Designing a nanobody against a Hymenobacter lapidiphilus hydrolase

A phenylalanine on a strand of this Hymenobacter lapidiphilus hydrolase offered a binder its aromatic ring, in a site that also included acidic side chains and a short helical stretch bearing proline and histidine. The binder was a nanobody, and both chains were numbered sequentially, without an antibody numbering scheme. All structures, and every verdict on whether a replacement helped, hurt or made no difference, came from computation rather than measurement.

Target sequence: MTPNRHGNYPCPCCGFYTLETPPDNTFDICPVCFWEDDGVQLGNPTYAGGANMLSLEQARQHFAQHGSCEPGMQPHVRRPLADELPD

Starting nanobody: QVQLVESGGGLVQPGGSLRLSCAASGFTFSGASMNWYRQVPGQGLEWVTSIAYDGSTSYADSVKGRFTVSRDNPKSTVSLQMNSLKPEDTGVYYCMALTYGRRISRHWGQGTQVTVSS

Predicted complex (target, then binder):
């Protein structure tokens, strides 16, 4: 996995470069969409009920429609910062 | 050490009211965002409501107009006023805190039982 020019890695849910290390069961929470890096849900994109209430597939759809990985996170999200964008 | 303790659960008839409370310690409460979730018997966890550190609130459609979340930063508490309760509101209610230190962290309470039944 290739970081952007700022050394950041893409969130599996929203695609913005918010992660300091590759997503690999780190349990880091993306500050843009609030997806938590659960390696089981990353490896099984249809599995709900890990660290995140929605599966990765569901969370991606929810982000596209509403701007967060799941309903409970909508009040907490923010726009990506300049160094969180792809090159 | 972060600690969240829910209270105020109990048995109530349909149409009744309950007020849940969550007492927090071990972190700067005024800088944390607070959430209520519930676990319905035999089903997964469901988001109920959130109150961010700036006081802004959001509610699940199923509880809008019936539930009100509030926070008291000096007392490090978040409260959930539940009115017009329905049998469908039965479950274990959990308080969850989002803290924003070096990284965002989730912290969960142990839950309080709410039962809405005749």
């Amino acid at each position: 996995m290739t970081p952007n020019r700022h050394g950041n890695y893409p969130c599996p849910c929203c695609g913005f470069y918010t992660l300091e290390t590759p997503p690999d069961n780190t349990f880091d929470i993306c500050p843009v969409c609030f997806w938590e890096d659960d390696g089981v849900q990353l490896g099984n994109p249809t599995y709900a009920g890990g660290a995140n209430m929605l599966s990765l597939e569901q969370a991606r759809q929810h982000f596209a429609q509403h701007g967060s990985c799941e309903p409970g996170m909508q009040p907490h999200v923010r726009r990506p910062l300049a160094d969180e964008l792809p090159d | 050490q972060v600690q969240l303790v829910e209270s105020g659960g109990g048995l109530v008839q349909p149409g009744g009211s309950l007020r849940l409370s969550c007492a927090a310690s071990g972190f700067t409460f005024s800088g944390a965002s607070m959430n209520w979730y519930r676990q319905v018997p035999g089903q997964g966890l469901e988001w109920v409501t959130s109150i961010a550190y700036d006081g802004s609130t959001s509610y699940a459609d199923s509880v809008k107009g019936r539930f009100t979340v509030s926070r008291d930063n000096p007392k490090s508490t978040v409260s959930l006023q539940m009115n017009s309760l329905k049998p469908e509101d039965t479950g274990v209610y959990y308080c969850m805190a989002l803290t924003y230190g070096r990284r965002i962290s989730r912290h969960w309470g142990q839950g309080t039982q709410v039962t809405v039944s005749s």

Each round altered the running best, which at first was the starting nanobody.

Round 1. Relative to the running best, replacing Ser105 with Arg in CDR3 was predicted to strengthen the association greatly. Serine had only grazed the target's Ile29, whereas arginine lightly reached Phe27 and Asp28 as well, and the binder's Arg103 gained packing against Asp28. Extra positive charge near an aspartate plausibly helped, though such light contacts did not fully explain the gain. Arg105 was carried forward.

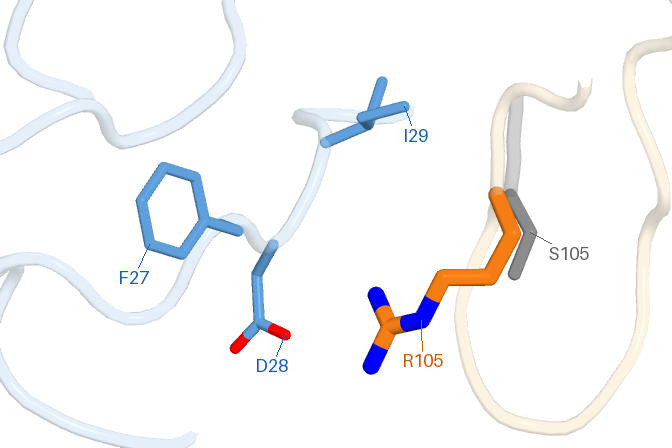
Ser105 to Arg near the target's Phe27, Asp28 and Ile29, with the old side chain gray, the new one orange and target residues blue. Dashes in these pictures mark polar contacts in a single prediction; some don't hold up in repeat predictions, and the text doesn't count them.

Round 2. Leu98 to Ile, in CDR3, likely disfavored complex formation, according to the prediction. Both side chains packed against the target's Phe34 and His76, but the binder's Ser50 and Ser58 lost their contact with the target's Pro75. Isoleucine branches closer to the backbone, which may have shifted how the binder sat. Leu98 stayed.

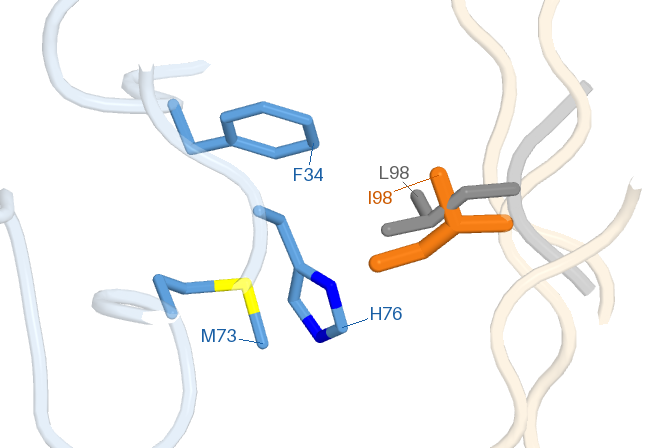
Leu98 to Ile, with the target's Phe34, Met73 and His76.

Round 3. The predicted affinity for Ser58 to Tyr, in CDR2, was essentially unaltered. Tyrosine rested on the target's Pro75 just as serine had, and the larger ring found no new partner. Ser58 was retained.

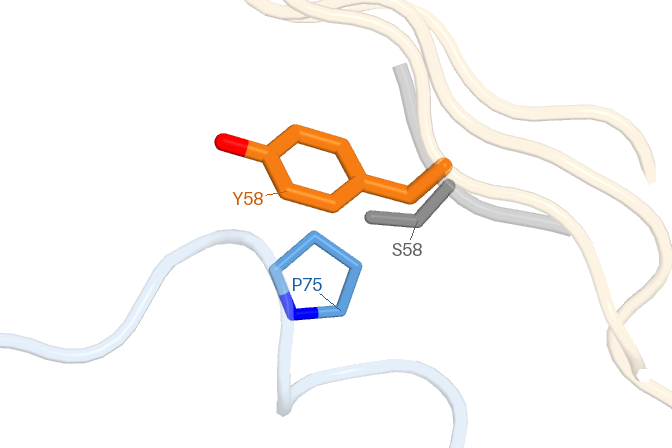
Ser58 to Tyr beside the target's Pro75.

Round 4. Together, Tyr100 to Leu and Arg106 to Trp, both in CDR3, sharply weakened the predicted association, and no reliable pose emerged. Tyr100 had merely brushed the target's Phe34 and His76. Arg106 had packed on Ile29, hydrogen-bonded to the Phe34 backbone and formed a salt bridge with Glu36. Losing that charge pair was a plausible cause, but the two replacements could not be separated. Both were dropped.

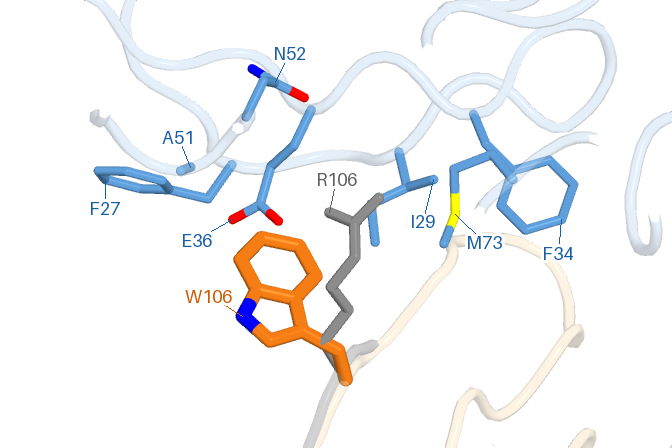
Arg106 to Trp laid onto the earlier design's pose, near the target's Ile29, Phe34 and Glu36.

Round 5. Arg106 to Asn alone was predicted to disfavor complex formation strongly, again without a dependable pose. Asparagine is short and neutral, so it could not reproduce arginine's salt bridge to the target's Glu36 and probably fell short of Ile29. This suggested that the position needed reach and positive charge. Arg106 stayed.

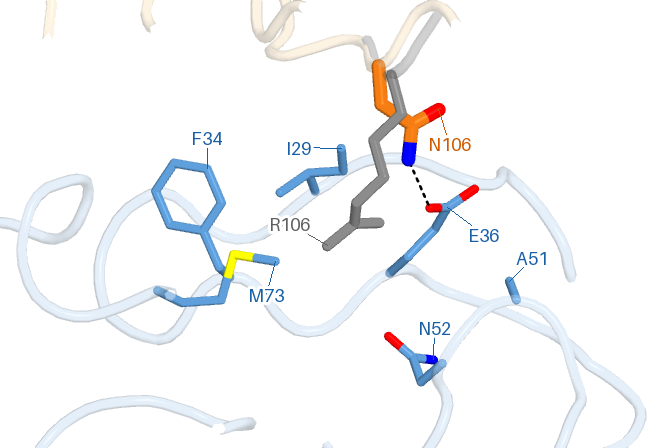
Arg106 to Asn, with the target's Ile29, Phe34 and Glu36.

Round 6. Predicted affinity for Ser58 to Lys with Arg103 to Asn was compromised. Lysine preserved the CDR2 contact with the target's Pro75, but asparagine in CDR3 scarcely reached Asp28, where arginine had packed and formed a salt bridge. The binder's Arg102 also lost its salt bridge to the target's Glu20, although Arg106 gained a hydrogen bond to the target's Ala51 backbone. The lost charge pairs may have outweighed that gain. Neither replacement was kept.

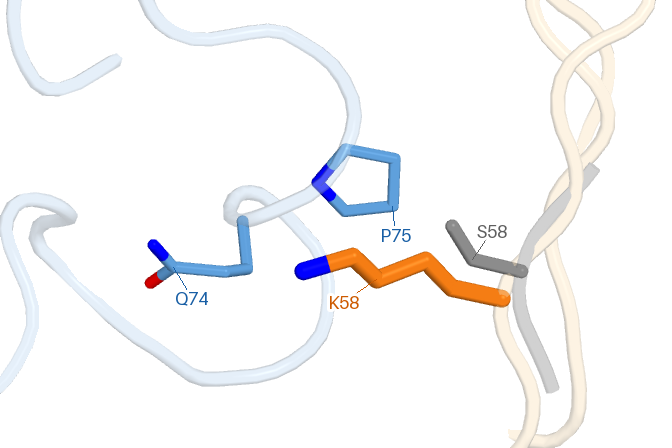
Ser58 to Lys near the target's Gln74 and Pro75.

Round 7. Compared with the running best, Ala52 to Leu with Arg103 to His strengthened the modelled association. In CDR2, alanine had made no lasting contact, while leucine reached the target's Pro75 and His76. Histidine still packed on the target's Asp28, with a hydrogen bond in place of the salt bridge, and the binder's Arg105 gained a hydrogen bond to the target's Phe27 backbone. Either replacement could have contributed, and both were carried forward.

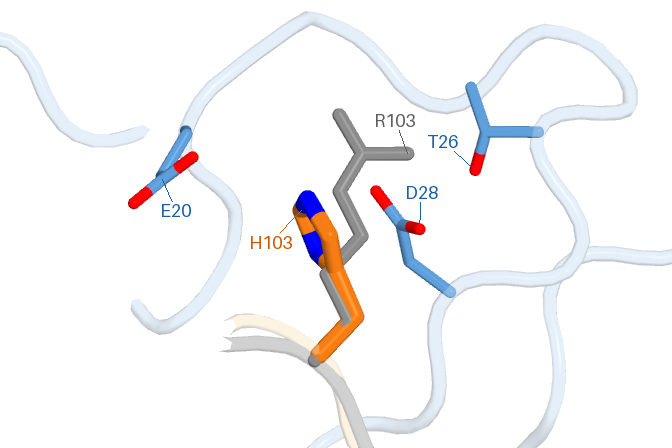
Arg103 to His, with the target's Glu20, Thr26 and Asp28.

Round 8. Reverting Arg105 to Ser was expected to disfavor complex formation. By now the arginine held both a hydrogen bond to the target's Phe27 backbone and a salt bridge with Asp28. Serine gave up both for a faint touch on Ile29, and the binder's His103 stopped packing against Asp28. This agreed with round 1, and Arg105 remained.

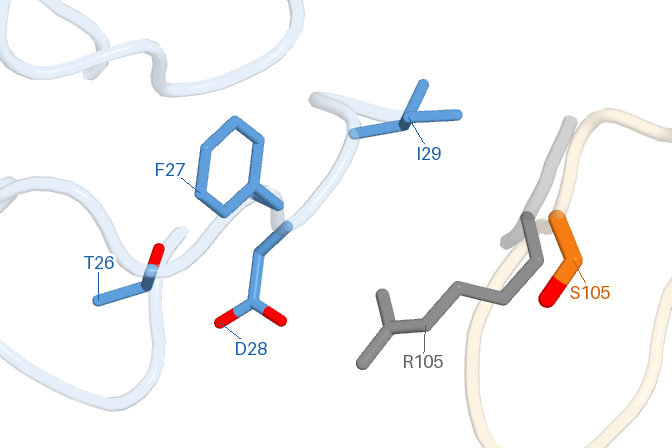
Arg105 to Ser, with the target's Phe27, Asp28 and Ile29.

Round 9. Computed affinity for Ile104 to Tyr with Arg105 to Asn was severely compromised, and the binder could not be placed with confidence. Ile104, in CDR3, had lain against a hydrophobic patch formed by the target's Ile29, Pro31 and Phe34. Tyrosine may have fitted it poorly, while asparagine removed the charge facing Asp28. The individual effects were unresolved, and both were discarded.

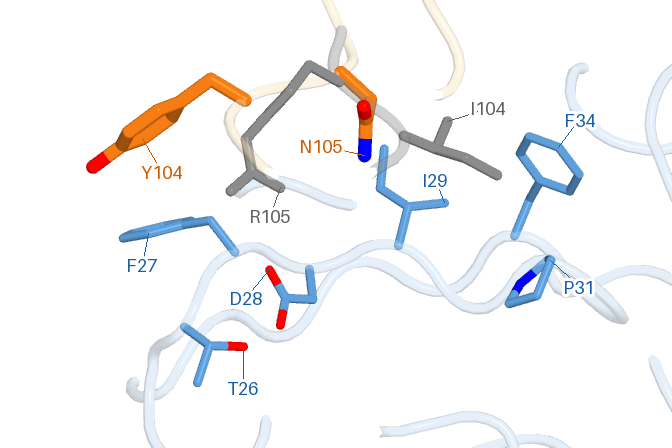
Ile104 to Tyr and Arg105 to Asn laid onto the earlier design's pose, near the target's Asp28, Ile29, Pro31 and Phe34.

Round 10. Against the running best, Leu98 to Val greatly weakened the predicted association. Valine still met the target's Phe34 but no longer His76. The binder's Trp47, Ser50 and Ser58 all left the target's Pro75, and new contacts from Trp47 to Pro71 and from Tyr100 to His76 evidently did not compensate. As in round 2, a side chain branched near the backbone seemed to unsettle the helical side of the site. Leu98 was kept.

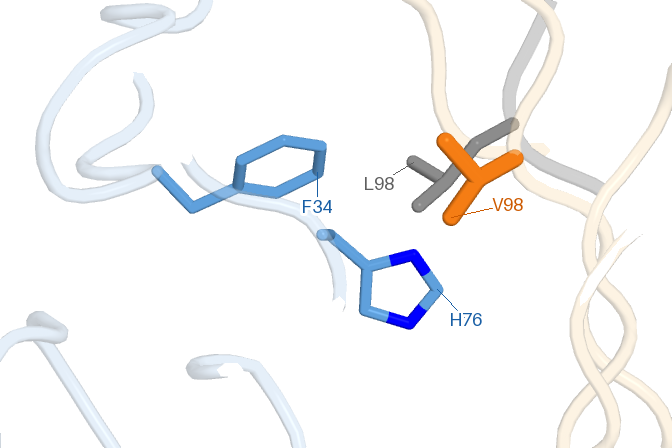
Leu98 to Val, with the target's Phe34 and His76.

Round 11. Asn35 to Tyr, in CDR1, was predicted to disfavor the complex heavily and yielded no trustworthy pose. Asparagine had hydrogen-bonded to the target's His76. A much larger aromatic side chain probably broke that bond and crowded the helix. Asn35 stayed.

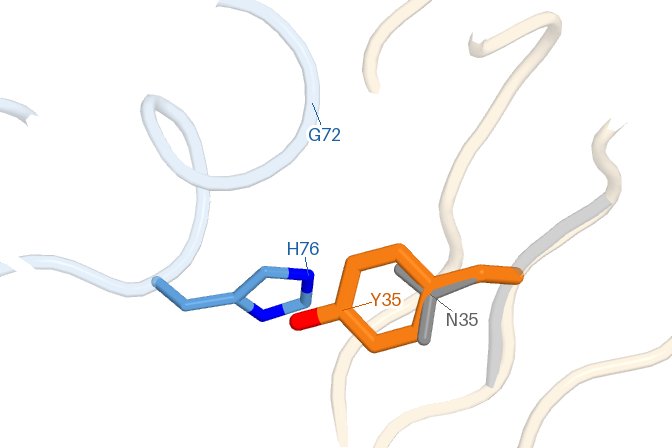
Asn35 to Tyr laid onto the earlier design's pose, near the target's Gly72 and His76.

Round 12. Predicted affinity for Ser50 to Leu with His103 to Asn fell steeply, leaving the pose uncertain. Ser50, in CDR2, had sat against the target's Pro75, perhaps with too little room for leucine. His103 had packed on and hydrogen-bonded to Asp28, which asparagine had hardly reached in round 6. Either replacement might have been responsible, and neither was adopted.

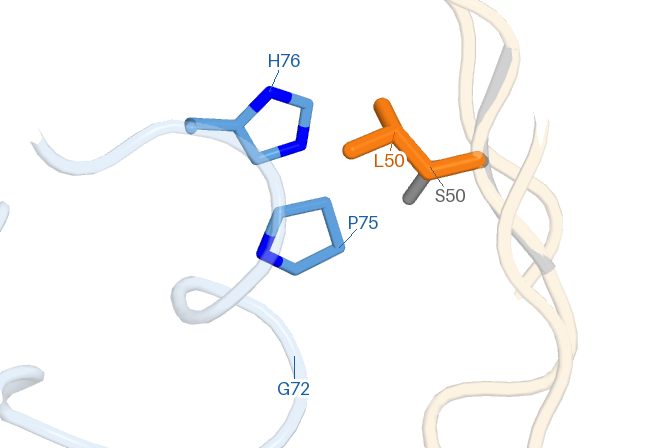
Ser50 to Leu laid onto the earlier design's pose, near the target's Gly72, Pro75 and His76.

Round 13. Relative to the running best, Ser50 to Arg alone greatly weakened the computed association, with no credible pose. Both variants carrying a larger residue here had thus fared badly, one greasy and one charged, suggesting that space beside the target's Pro75 was limited. Ser50 remained.

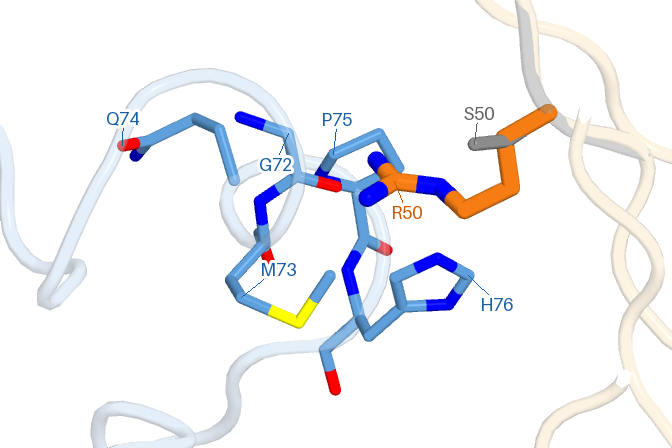
Ser50 to Arg laid onto the earlier design's pose, near the target's helical residues Gly72 to His76.

Round 14. Ile104 to Arg likely disfavored complex formation strongly, as modelled. Arginine kept contact with the target's Ile29 and Pro31 and hydrogen-bonded to the His76 backbone, but it left Phe34 and approached the like-charged Arg78. Elsewhere, the binder's Arg106 gained contacts and Trp47 shifted, while Ser50 and Leu45 lost their packing. A positive charge appeared ill suited to this hydrophobic patch, and Ile104 was retained.

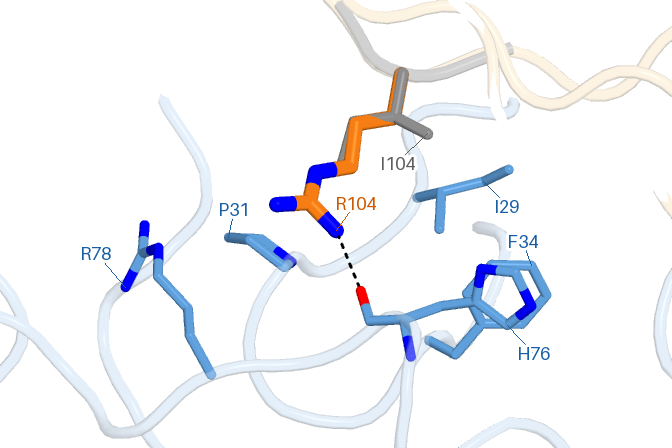
Ile104 to Arg, with the target's Ile29, Pro31, Phe34, His76 and Arg78.

Round 15. Expected affinity for Ile104 to Val was badly compromised. One carbon smaller, valine still packed on the target's Ile29 and Phe34 but missed Pro31. The binder's His103 lost its packing on Asp28, and Arg105 its hydrogen bond to the Phe27 backbone. Filling the patch apparently also positioned the neighboring CDR3 residues. Ile104 stayed.

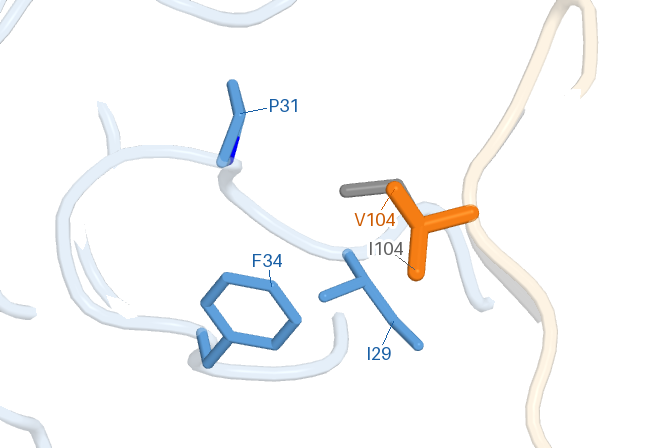
Ile104 to Val against the target's Ile29, Pro31 and Phe34.

Round 16. Compared with the running best, Arg106 to Lys strengthened the predicted association. Lysine preserved the packing on the target's Ile29 and the salt bridge with Glu36, and hydrogen-bonded to the backbone of Ala51 instead of Phe34. The binder's Tyr37 lost contact with the target's Met53. The slimmer charged tip may have fitted better, though the contacts alone did not settle why. Lys106 was carried forward.

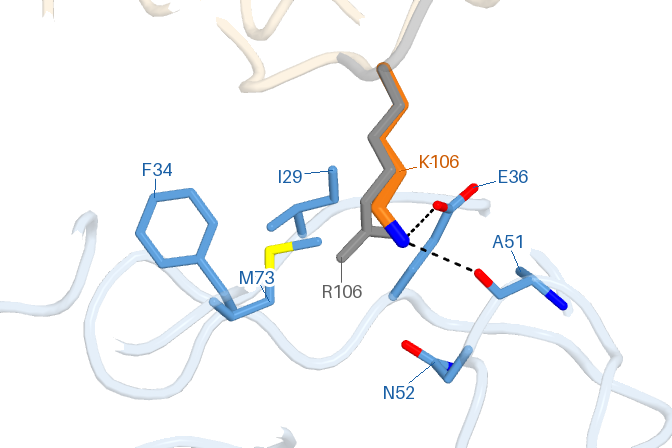
Arg106 to Lys, with the target's Ile29, Phe34, Glu36 and Ala51.

Round 17. Ile104 to Trp was computed to disfavor complex formation strongly. Tryptophan touched the same target residues, Ile29, Pro31 and Phe34, yet the binder's His103 and Arg105 lost their hydrogen bonds to Asp28 and the Phe27 backbone. Its bulk probably displaced the loop, so hydrophobicity without the matching shape seemed insufficient. Ile104 was kept.

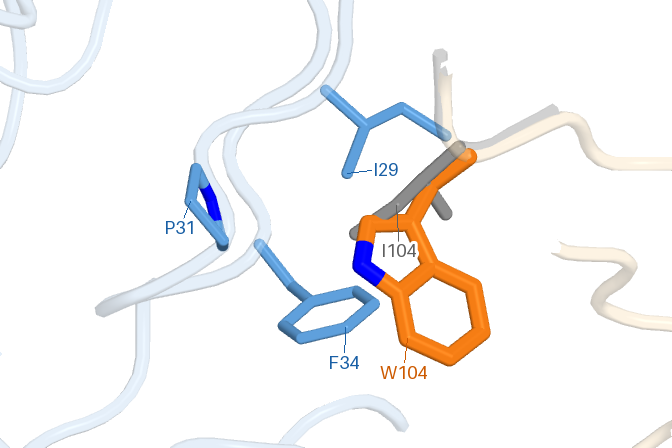
Ile104 to Trp against the target's Ile29, Pro31 and Phe34.

Round 18. Predicted affinity for Ser58 to Phe with His103 to Arg was about unaltered. Phenylalanine packed on the target's Pro75 as serine had. Arginine kept the packing on Asp28 and exchanged histidine's hydrogen bond for salt bridges to Asp28 and Glu20. The added charge pairs brought no evident net benefit in this combination, and the running best stood.

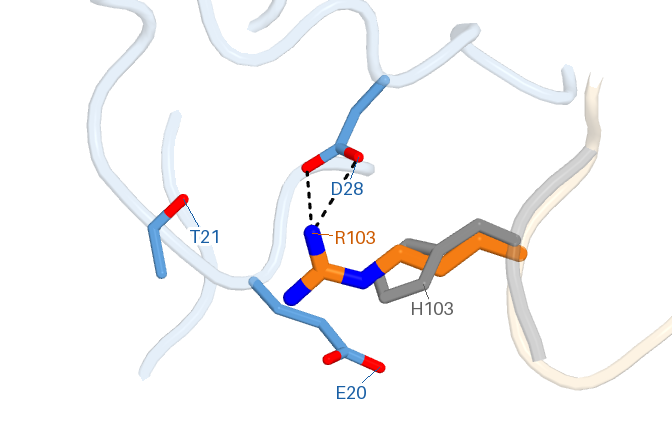
His103 to Arg, with the target's Glu20, Thr21 and Asp28.

The best design overall came from round 16 and carried Ala52 to Leu, Arg103 to His, Ser105 to Arg and Arg106 to Lys. It was predicted to bind far better than the starting nanobody, with a confidently modelled interface.

Final nanobody: QVQLVESGGGLVQPGGSLRLSCAASGFTFSGASMNWYRQVPGQGLEWVTSILYDGSTSYADSVKGRFTVSRDNPKSTVSLQMNSLKPEDTGVYYCMALTYGRHIRKHWGQGTQVTVSS

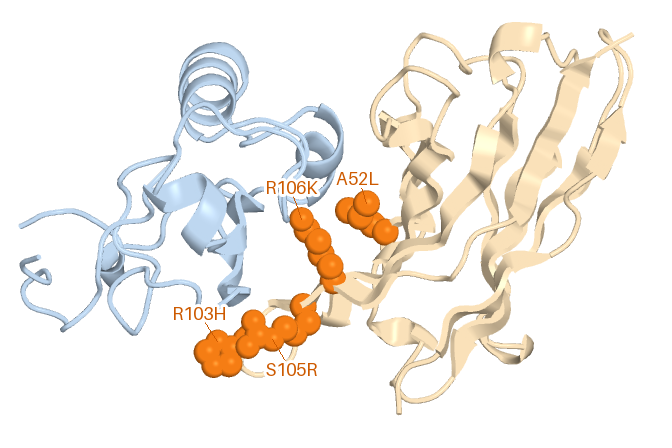
The whole final complex, with the target pale blue, the binder pale orange and side chains that differ from the start as orange spheres.

For this target, the predictions favored a closely fitted hydrophobic center in CDR3. The binder's Ile104 covered the target's Ile29, Pro31 and Phe34, and its Leu98 spanned the target's Phe34 and His76. Smaller, bulkier or charged residues at 104 were disfavored, as were isoleucine and valine at 98.

Around that center, they favored long, positive side chains facing the target's acids: the binder's Arg102 at Glu20, Arg105 at Asp28 and the Phe27 backbone, and Lys106, ahead of arginine, at Glu36. Histidine or arginine appeared to serve at 103. Short, neutral residues at 105 and 106 were ones to avoid.

Along the target's helix, the predictions favored keeping the binder's Asn35 for its hydrogen bond to His76 and a small residue at 50, with bulk avoided at both. The binder's Leu52 added packing on Pro75 and His76, although it was never tested alone, and position 58 accepted aromatic rings without evident gain. Beside Pro75, as on the Phe34 patch, fit appeared to matter more than size.